Designing a nanobody against ribonuclease VapC

The starting design is a nanobody that sits against a patch of loops and helices on ribonuclease VapC, using its three CDR loops and part of its framework. All structures and outcomes described here come from computation, and none has been measured.

Target sequence: MSRVFIDTNVPMYAAGKSHHLKEPCQRIILAIAKGELNAVTDTEVFQEILYRYLHLGERKKGFQVFDHFYRLMAGNVLAVEEEDIWKARQLAEQNARLSLRDLFHLAVMFRHNITKIVTADKDFDSVPEIQRIDPLTFS

Starting nanobody: DVQLVESGGGVVQPGGSLRLSCVASGYAVSSVYSGWYRQAPGKEREKVAHISRRGSTLYADSAKGRFTISRDESKNTVYLQMNSLRPEDTAAYYCRATDAERDLNYWGQGTLVTVSS

Here is the predicted structure of the unmutated complex.
């Protein structure tokens, strides 16, 4: 079973307020917990969780989401390495749509030959080497 | 030629203790995250505990204060010491080794723990 990268919006929607992506993302989290999905993520995803929730003034919720996702993913979290920074810089020249955080995820994915990502961020559709799995269509 | 072999399961009375062992081959236990998971009949598999490469431990709420994960690098073995066992601890227990950087994700075959009077 090939590895699938889990983007930050998945745990955030799963833990968030009522949203049409909440239940789909909760099903993805459950599939990971059951071992039905060969899931990985990276250290930048955890930094992003803390940044977003602390910036919103939601410290308690931020720690809850972080701790739950870390417990789920520990041992399957890829580092962002020095060479990923350079690769992300090169990718930025080629792709104007992806955010800087997305470019780091993409660099990590390329280094590890991971071609699948679960994300609500449709901007990943602009990368032909990557198969975006929309949470709404996850089965 | 990676192998994880669990042992130490059995039948115990409530309040009893068991120590599970997971003997690893093909990698060093200090180079990976090692975890213990369990699956009770009709339930989803859940993480019970893990120990990181550097020895940091994390426990599920149901295990805190009763279970201890540890390792012995000289025997290349990971342990789960289970104390104050309860009937709800009845499950198949699985050892897991993960290292995302090397794409290492291996499971043992499991050892059965039954807590009953």
């Amino acid at each position: 079973m090939s590895r699938v990268f889990i983007d930050t919006n998945v745990p955030m929607y799963a833990a968030g307020k009522s949203h049409h992506l909440k239940e789909p993302c909760q099903r993805i989290i459950l599939a990971i917990a059951k071992g039905e999905l060969n899931a990985v993520t990276d250290t930048e995803v955890f930094q992003e969780i803390l940044y977003r929730y602390l910036h919103l003034g939601e410290r308690k919720k931020g720690f809850q989401v972080f701790d739950h996702f870390y417990r789920l993913m520990a041992g399957n979290v890829l580092a962002v390495e020095e060479e990923d920074i350079w690769k992300a810089r090169q990718l930025a020249e080629q792709n104007a749509r992806l955010s800087l955080r997305d470019l780091f995820h993409l660099a990590v994915m390329f280094r590890h030959n991971i071609t699948k990502i679960v994300t609500a961020d449709k901007d990943f559709d602009s990368v032909p080497e990557i198969q975006r799995i929309d949470p709404l269509t996850f089965s | 030629d990676v192998q994880l072999v669990e042992s130490g399961g059995g039948v115990v009375q409530p309040g009893g203790s068991l120590r599970l062992s997971c003997v690893a081959s093909g990698y060093a236990v200090s180079s990976v995250y090692s975890g213990w998971y369990r699956q009770a009949p009709g339930k989803e598999r859940e993480k019970v505990a893990h120990i990181s490469r550097r020895g940091s431990t994390l426990y599920a709420d149901s295990a805190k204060g009763r279970f201890t994960i540890s390792r012995d690098e000289s025997k290349n073995t990971v342990y789960l010491q289970m104390n104050s066992l309860r009937p709800e601890d009845t499950a198949a227990y699985y050892c897991r080794a993960t290292d995302a950087e090397r794409d290492l994700n291996y499971w043992g075959q499991g050892t059965l723990v039954t807590v009953s009077s």

Residues are numbered sequentially along each chain, not by an antibody scheme. In CDR3, the binder's Thr98, Ala100 and Glu101 follow the target loop from Gly75 to Ala79, while its Glu101 and Asp103 form salt bridges with target Arg111 and Arg3, respectively. Binder Tyr33 and Leu58 meet target Tyr70, and the framework's Glu44 pairs with target Lys34. Each design below is made from the best one so far, called the parent.

1. What happens when Ala100 in CDR3 is changed to Leu? The modelled interaction gets much weaker. Alanine rests against target Asn76 and Leu78, while its backbone hydrogen-bonds to target Arg3 and Gly75. With leucine, the binder cannot be placed reliably, which suggests that this close backbone approach leaves little room for a larger side chain.

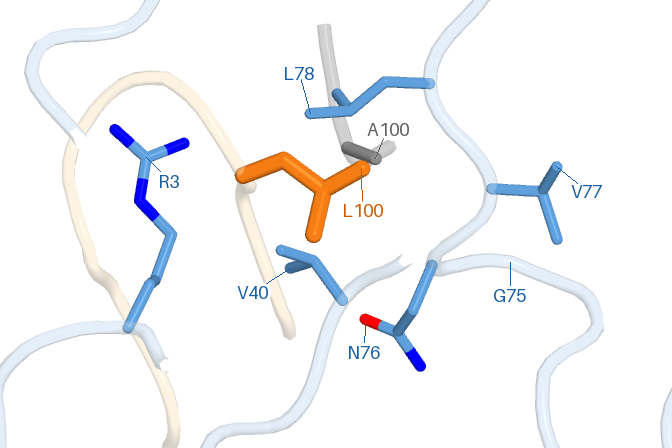
Ala100 to Leu, with the old side chain in gray, the new one in orange, and target residues including Arg3, Gly75, Asn76 and Leu78 in blue. Here and below, any dashes link polar atoms that lie close in one sampled model; some don't hold up in repeat predictions, and the text doesn't count them.

2. How does Asp103 to Leu, further along CDR3, fare? It makes the modelled interaction far weaker. Aspartate lies against target Arg3 and pairs with its positive charge. Leucine is roughly similar in shape but uncharged, so the lost salt bridge is a likely reason that no convincing complex emerges.

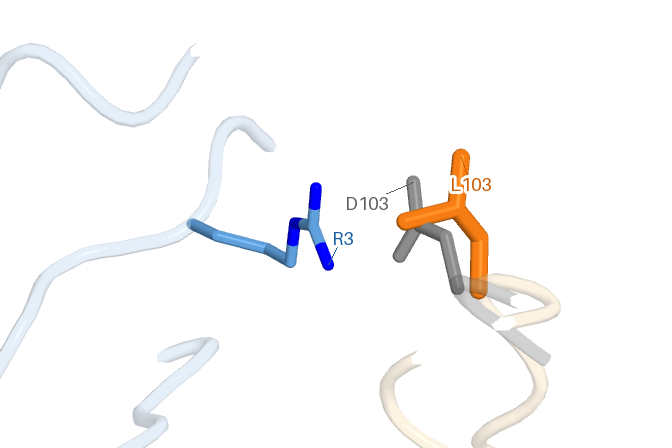
Asp103 to Leu beside target Arg3.

3. What about two CDR3 edits together, Arg96 to His and Asp103 to Trp? Again the modelled interaction is much weaker, and the binder's position becomes uncertain. Arg96 only grazes target Asn76 in the parent, whereas Asp103 holds the salt bridge to target Arg3. Losing that acid may be enough, given design 2, but the two effects are not separated here.

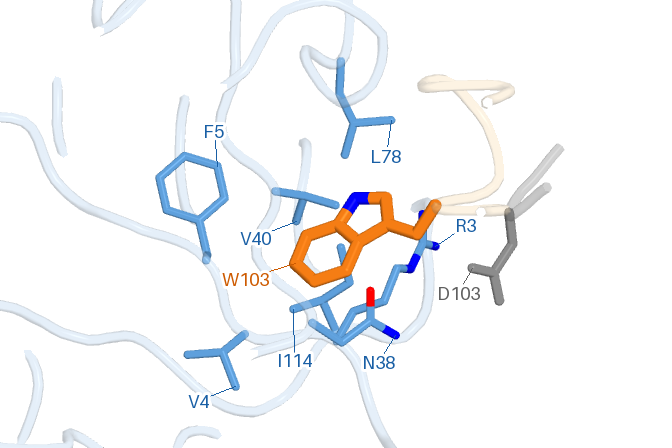
Asp103 to Trp, laid onto the parent's pose, near target Arg3, Phe5, Val40 and Leu78.

4. What does Arg96 to Phe do by itself? The modelled interaction gets stronger, and this design becomes the parent. Arginine has only a glancing contact with target Asn76, and phenylalanine makes no lasting contact with the target. The edit swaps a positive charge for an aromatic ring at the edge of the interface, but the contacts do not explain the gain.

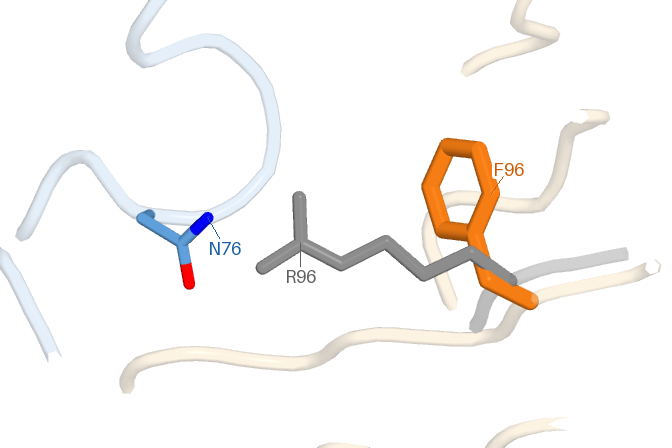
Arg96 to Phe, shown with target Asn76.

5. With Phe96 in place, what follows from Asn105 to Asp in CDR3? The result is a far weaker modelled interaction, with no dependable binding position. Asparagine merely brushes target Asn38. Aspartate keeps the shape and adds a negative charge, so the charge is the suspect, although so faint a contact cannot account for the size of the loss.

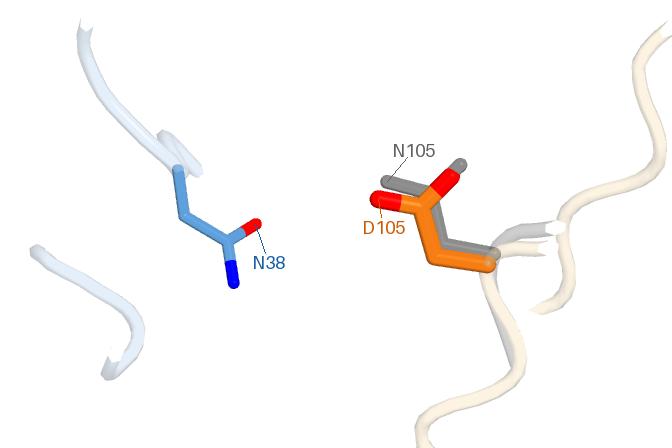
Asn105 to Asp next to target Asn38.

6. How does the binder respond to Tyr33 to Phe in CDR1 together with Leu58 to Ser in CDR2? Its modelled interaction gets weaker. Phenylalanine lacks the hydroxyl but lies against target Gly75, as tyrosine does in the parent. The small, polar serine gives up leucine's contact with target Tyr70 and Arg71. That lost packing is a plausible cause, though neither edit is tested alone.

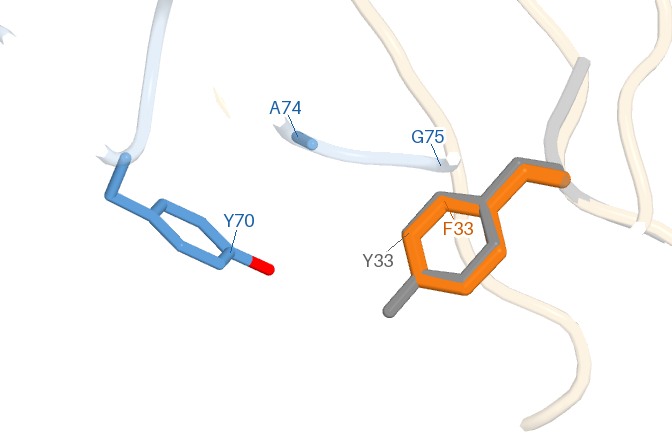
Tyr33 to Phe with target Tyr70, Ala74 and Gly75.

7. What if the edit is Leu58 to Trp? The modelled interaction is weaker than the parent's. Tryptophan keeps contact with target Arg71 but loses target Tyr70. Elsewhere, binder Lys47 loses a hydrogen bond to the backbone of target Ala74, while binder Ala100 recovers its backbone bond to target Gly75, which the parent lacks. The broad ring seems to fit this helix less well than leucine does.

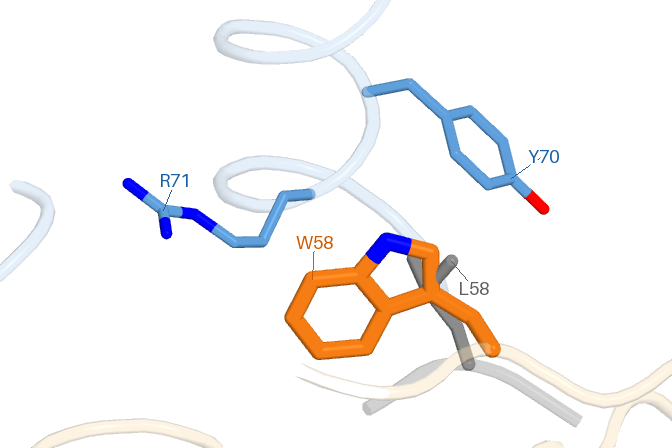
Leu58 to Trp beside target Tyr70 and Arg71.

8. Where does Leu58 to Val lead when combined with Thr98 to Asn in CDR3? It leads to a weaker modelled interaction. The shorter valine scarcely reaches target Tyr70 and Arg71. Asparagine rests on target Gly75 without threonine's hydrogen bond to that backbone. Either loss could matter, and a new contact between binder His50 and target Ala74 does not make up the difference.

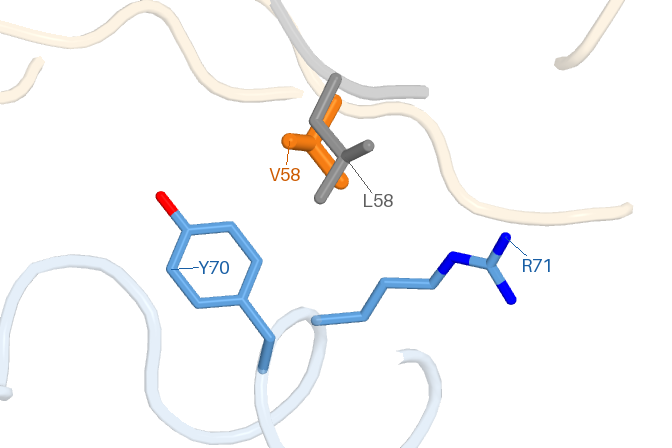
Leu58 to Val with target Tyr70 and Arg71.

9. What comes of pairing Leu58 to Asn with Glu101 to Asp in CDR3? The modelled interaction becomes much weaker, and no trustworthy arrangement is found. In the parent, Glu101 forms a salt bridge with target Arg111 and hydrogen-bonds to target His112 and the backbone of target Ala79. Aspartate keeps the charge but is one carbon shorter and may not span these partners. Asn58 also replaces a hydrophobic contact residue with a polar one, so the cause may be shared.

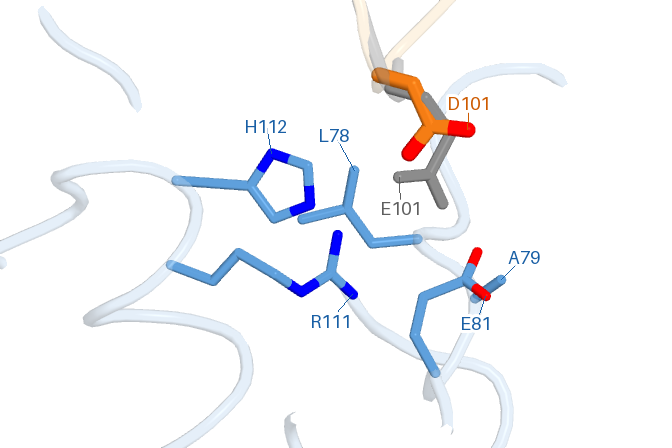
Glu101 to Asp among target Ala79, Glu81, Arg111 and His112.

10. How does Tyr33 to His, in CDR1, turn out? The modelled interaction grows stronger, so His33 joins Phe96 in the parent. Both rings lie against target Gly75. Binder His50 gains contact with target Ala74, while binder Leu58 loses contact with target Arg71. The smaller ring may let the binder settle differently against the target loop, though its own contact shows no clear advantage.

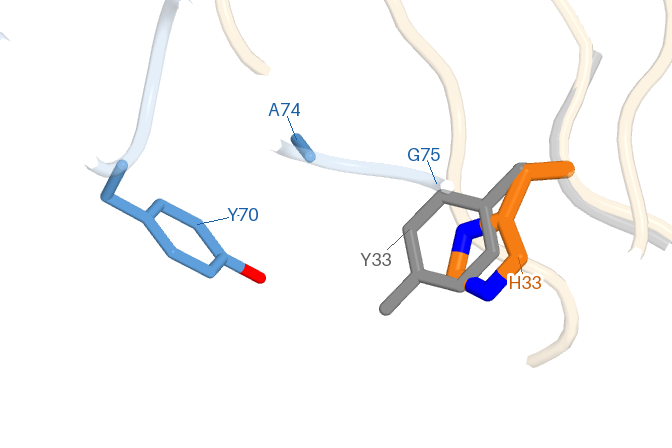
Tyr33 to His near target Tyr70, Ala74 and Gly75.

11. What is the effect of Tyr59 to Arg in CDR2? A weaker modelled interaction results. Tyrosine skims target Arg71, and the new arginine finds no stable partner. Binder Lys64 also ceases to sit near target Arg71, which might have been expected to ease repulsion. Adding a positive charge in this area may be unfavorable, but the contacts leave the reason open.

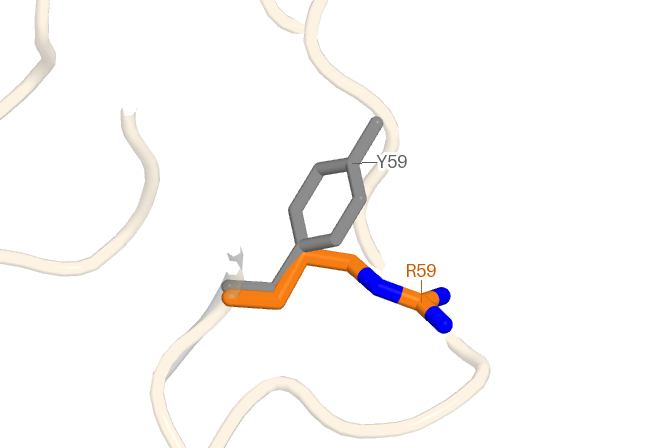
Tyr59 to Arg, with no target residue near enough to draw.

12. What happens with His33 to Asn and Glu101 to Arg together? The modelled interaction gets far weaker, leaving the binder without a well-defined placement. Asparagine removes the ring that rests on target Gly75. Arginine brings a positive charge to the position that faces target Arg111 and His112. That reversal probably costs more than it could gain from nearby target Glu81, although the edit at binder position 33 may contribute.

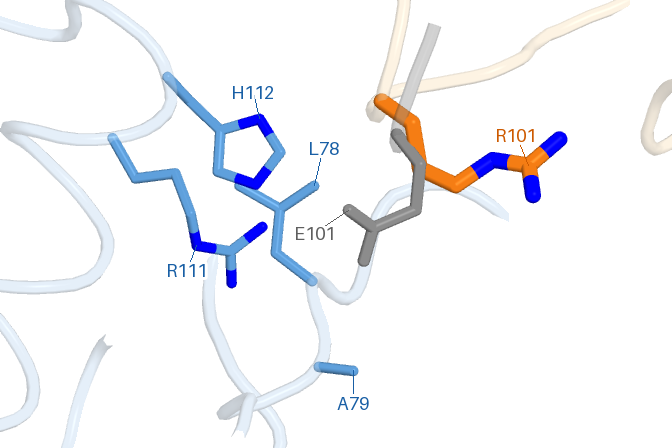
Glu101 to Arg with target Leu78, Ala79, Arg111 and His112.

13. What does Ala28 to Thr in CDR1 bring? The modelled interaction stays about the same, and the parent is kept. Neither alanine nor the larger, more polar threonine holds a contact with the target. A hydrogen bond appears between framework Arg45 and the backbone of target Ala33, without a clear benefit.

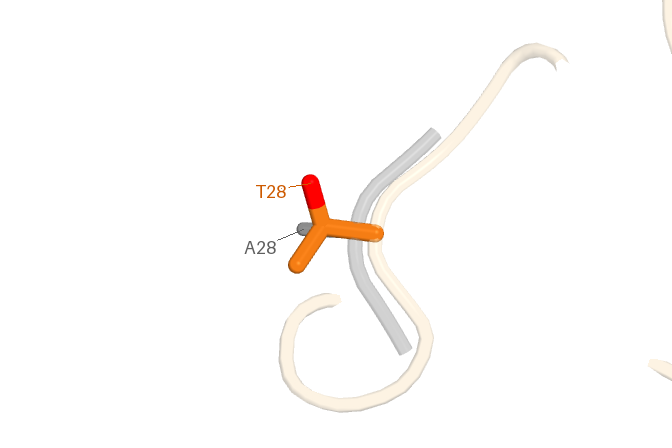
Ala28 to Thr, with no target residue within drawing range.

14. And Val32 to Tyr, in the same loop? There is little change in the modelled interaction, so the edit is not carried forward. Despite its longer reach, tyrosine makes no consistent contact with the target, just like valine. Binder Glu101 gains some packing against target His112, apparently too little to matter.

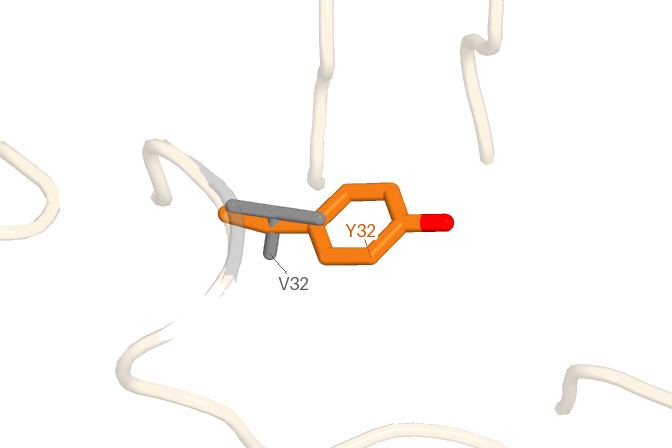
Val32 to Tyr, with no target residue close enough to show.

15. How does Ala28 to Thr fare alongside Thr98 to Ile? The modelled interaction gets stronger, and both edits enter the parent. Isoleucine trades threonine's hydrogen bond for packing against target Gly75, where the lack of a side chain leaves the backbone accessible. Binder Ala100 regains its backbone bond to that glycine, and binder Glu101 now leans on target Leu78. In the framework, Arg45 bonds to the backbone of target Ala33, while Lys47 loses its bond to target Ala74. Thr28 still has no lasting target contact and changes little alone, so Ile98 probably supplies the gain.

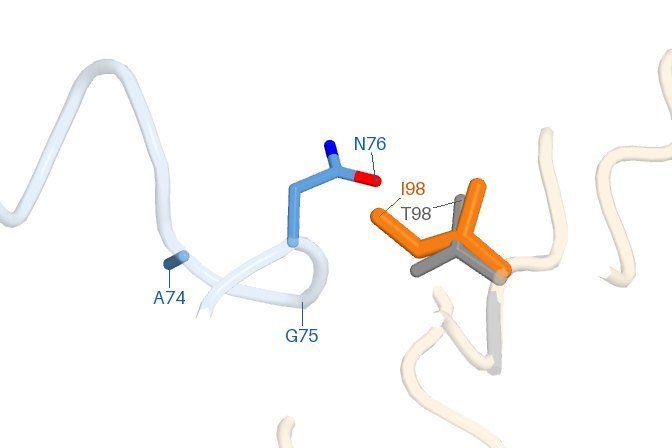
Thr98 to Ile beside target Ala74, Gly75 and Asn76.

16. What about His50 to Trp in CDR2 with Ile98 to Glu? This pair makes the modelled interaction much weaker. Tryptophan extends histidine's contact with target Ala74 to target Gly75, and glutamate stays against that glycine while adding a hydrogen bond to target Asn76. However, binder Ala100 and Arg45 lose their bonds to the target backbone. Extra bulk or a partly buried charge may disturb the fit, so new local contacts need not mean a better interface.

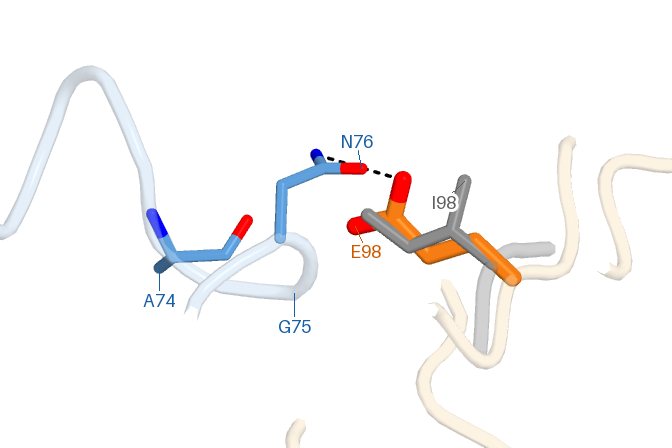
Ile98 to Glu with target Ala74, Gly75 and Asn76.

17. What does Ala100 to Tyr do in CDR3? The modelled interaction is far weaker, and the binder has no reliable position on the target. The parent's alanine tucks against target Asn76 and Leu78, with its backbone bonded to target Arg3 and Gly75. As with leucine, the likely problem is a side chain too large for the space.

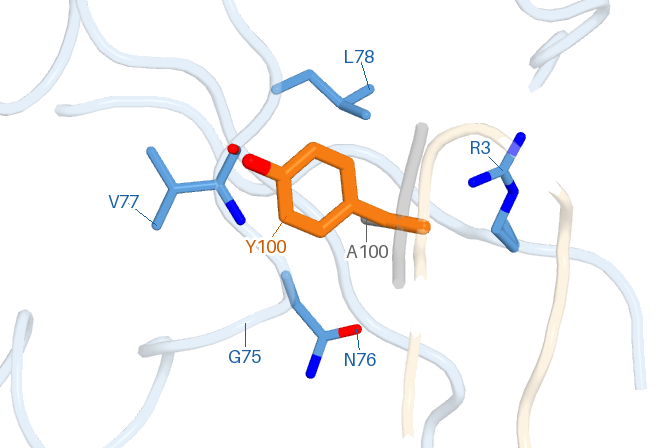
Ala100 to Tyr, laid onto the parent's pose, among target Arg3, Gly75, Asn76 and Leu78.

The best design overall is design 15, which carries Ala28 to Thr, Tyr33 to His, Arg96 to Phe and Thr98 to Ile. Its modelled interaction is much stronger than that of the starting design, although confidence in the predicted interface is only moderate.

Final nanobody: DVQLVESGGGVVQPGGSLRLSCVASGYTVSSVHSGWYRQAPGKEREKVAHISRRGSTLYADSAKGRFTISRDESKNTVYLQMNSLRPEDTAAYYCFAIDAERDLNYWGQGTLVTVSS

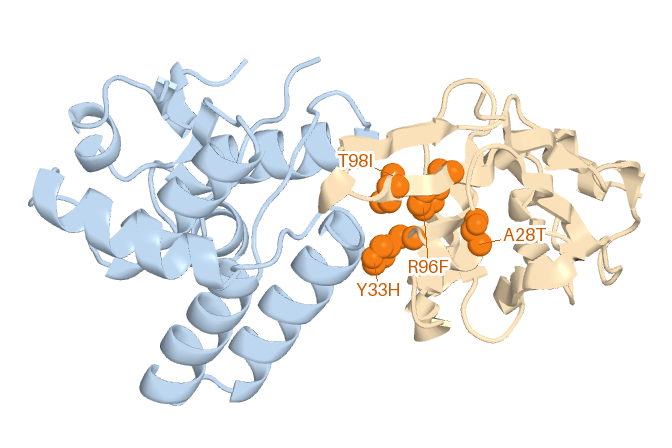
The whole final complex, with the target in pale blue, the binder in pale orange and the side chains that differ from the start as orange spheres.

Against this target, the predictions favor a binder whose CDR3 closely follows the target loop from Ala74 to Ala79. That means a small alanine at binder position 100, glutamate at 101 to reach target Arg111 and His112, and aspartate at 103 to pair with target Arg3. Around target Gly75, they favor a hydrophobic isoleucine at binder position 98 and histidine at 33. Leucine at binder position 58 suits target Tyr70, and phenylalanine at 96 is preferred to arginine for reasons the contacts do not show. Binder His50 and framework Glu44, Arg45 and Lys47 complete the interface, though none is tested alone.

The predictions argue against bulk at binder position 100, loss of the acid at 103, tryptophan at 58, arginine at 59 and aspartate at 105. On the less certain evidence of paired edits, they also disfavor shortening Glu101 or reversing its charge, small or polar residues at 58, and tryptophan at 50 combined with glutamate at 98.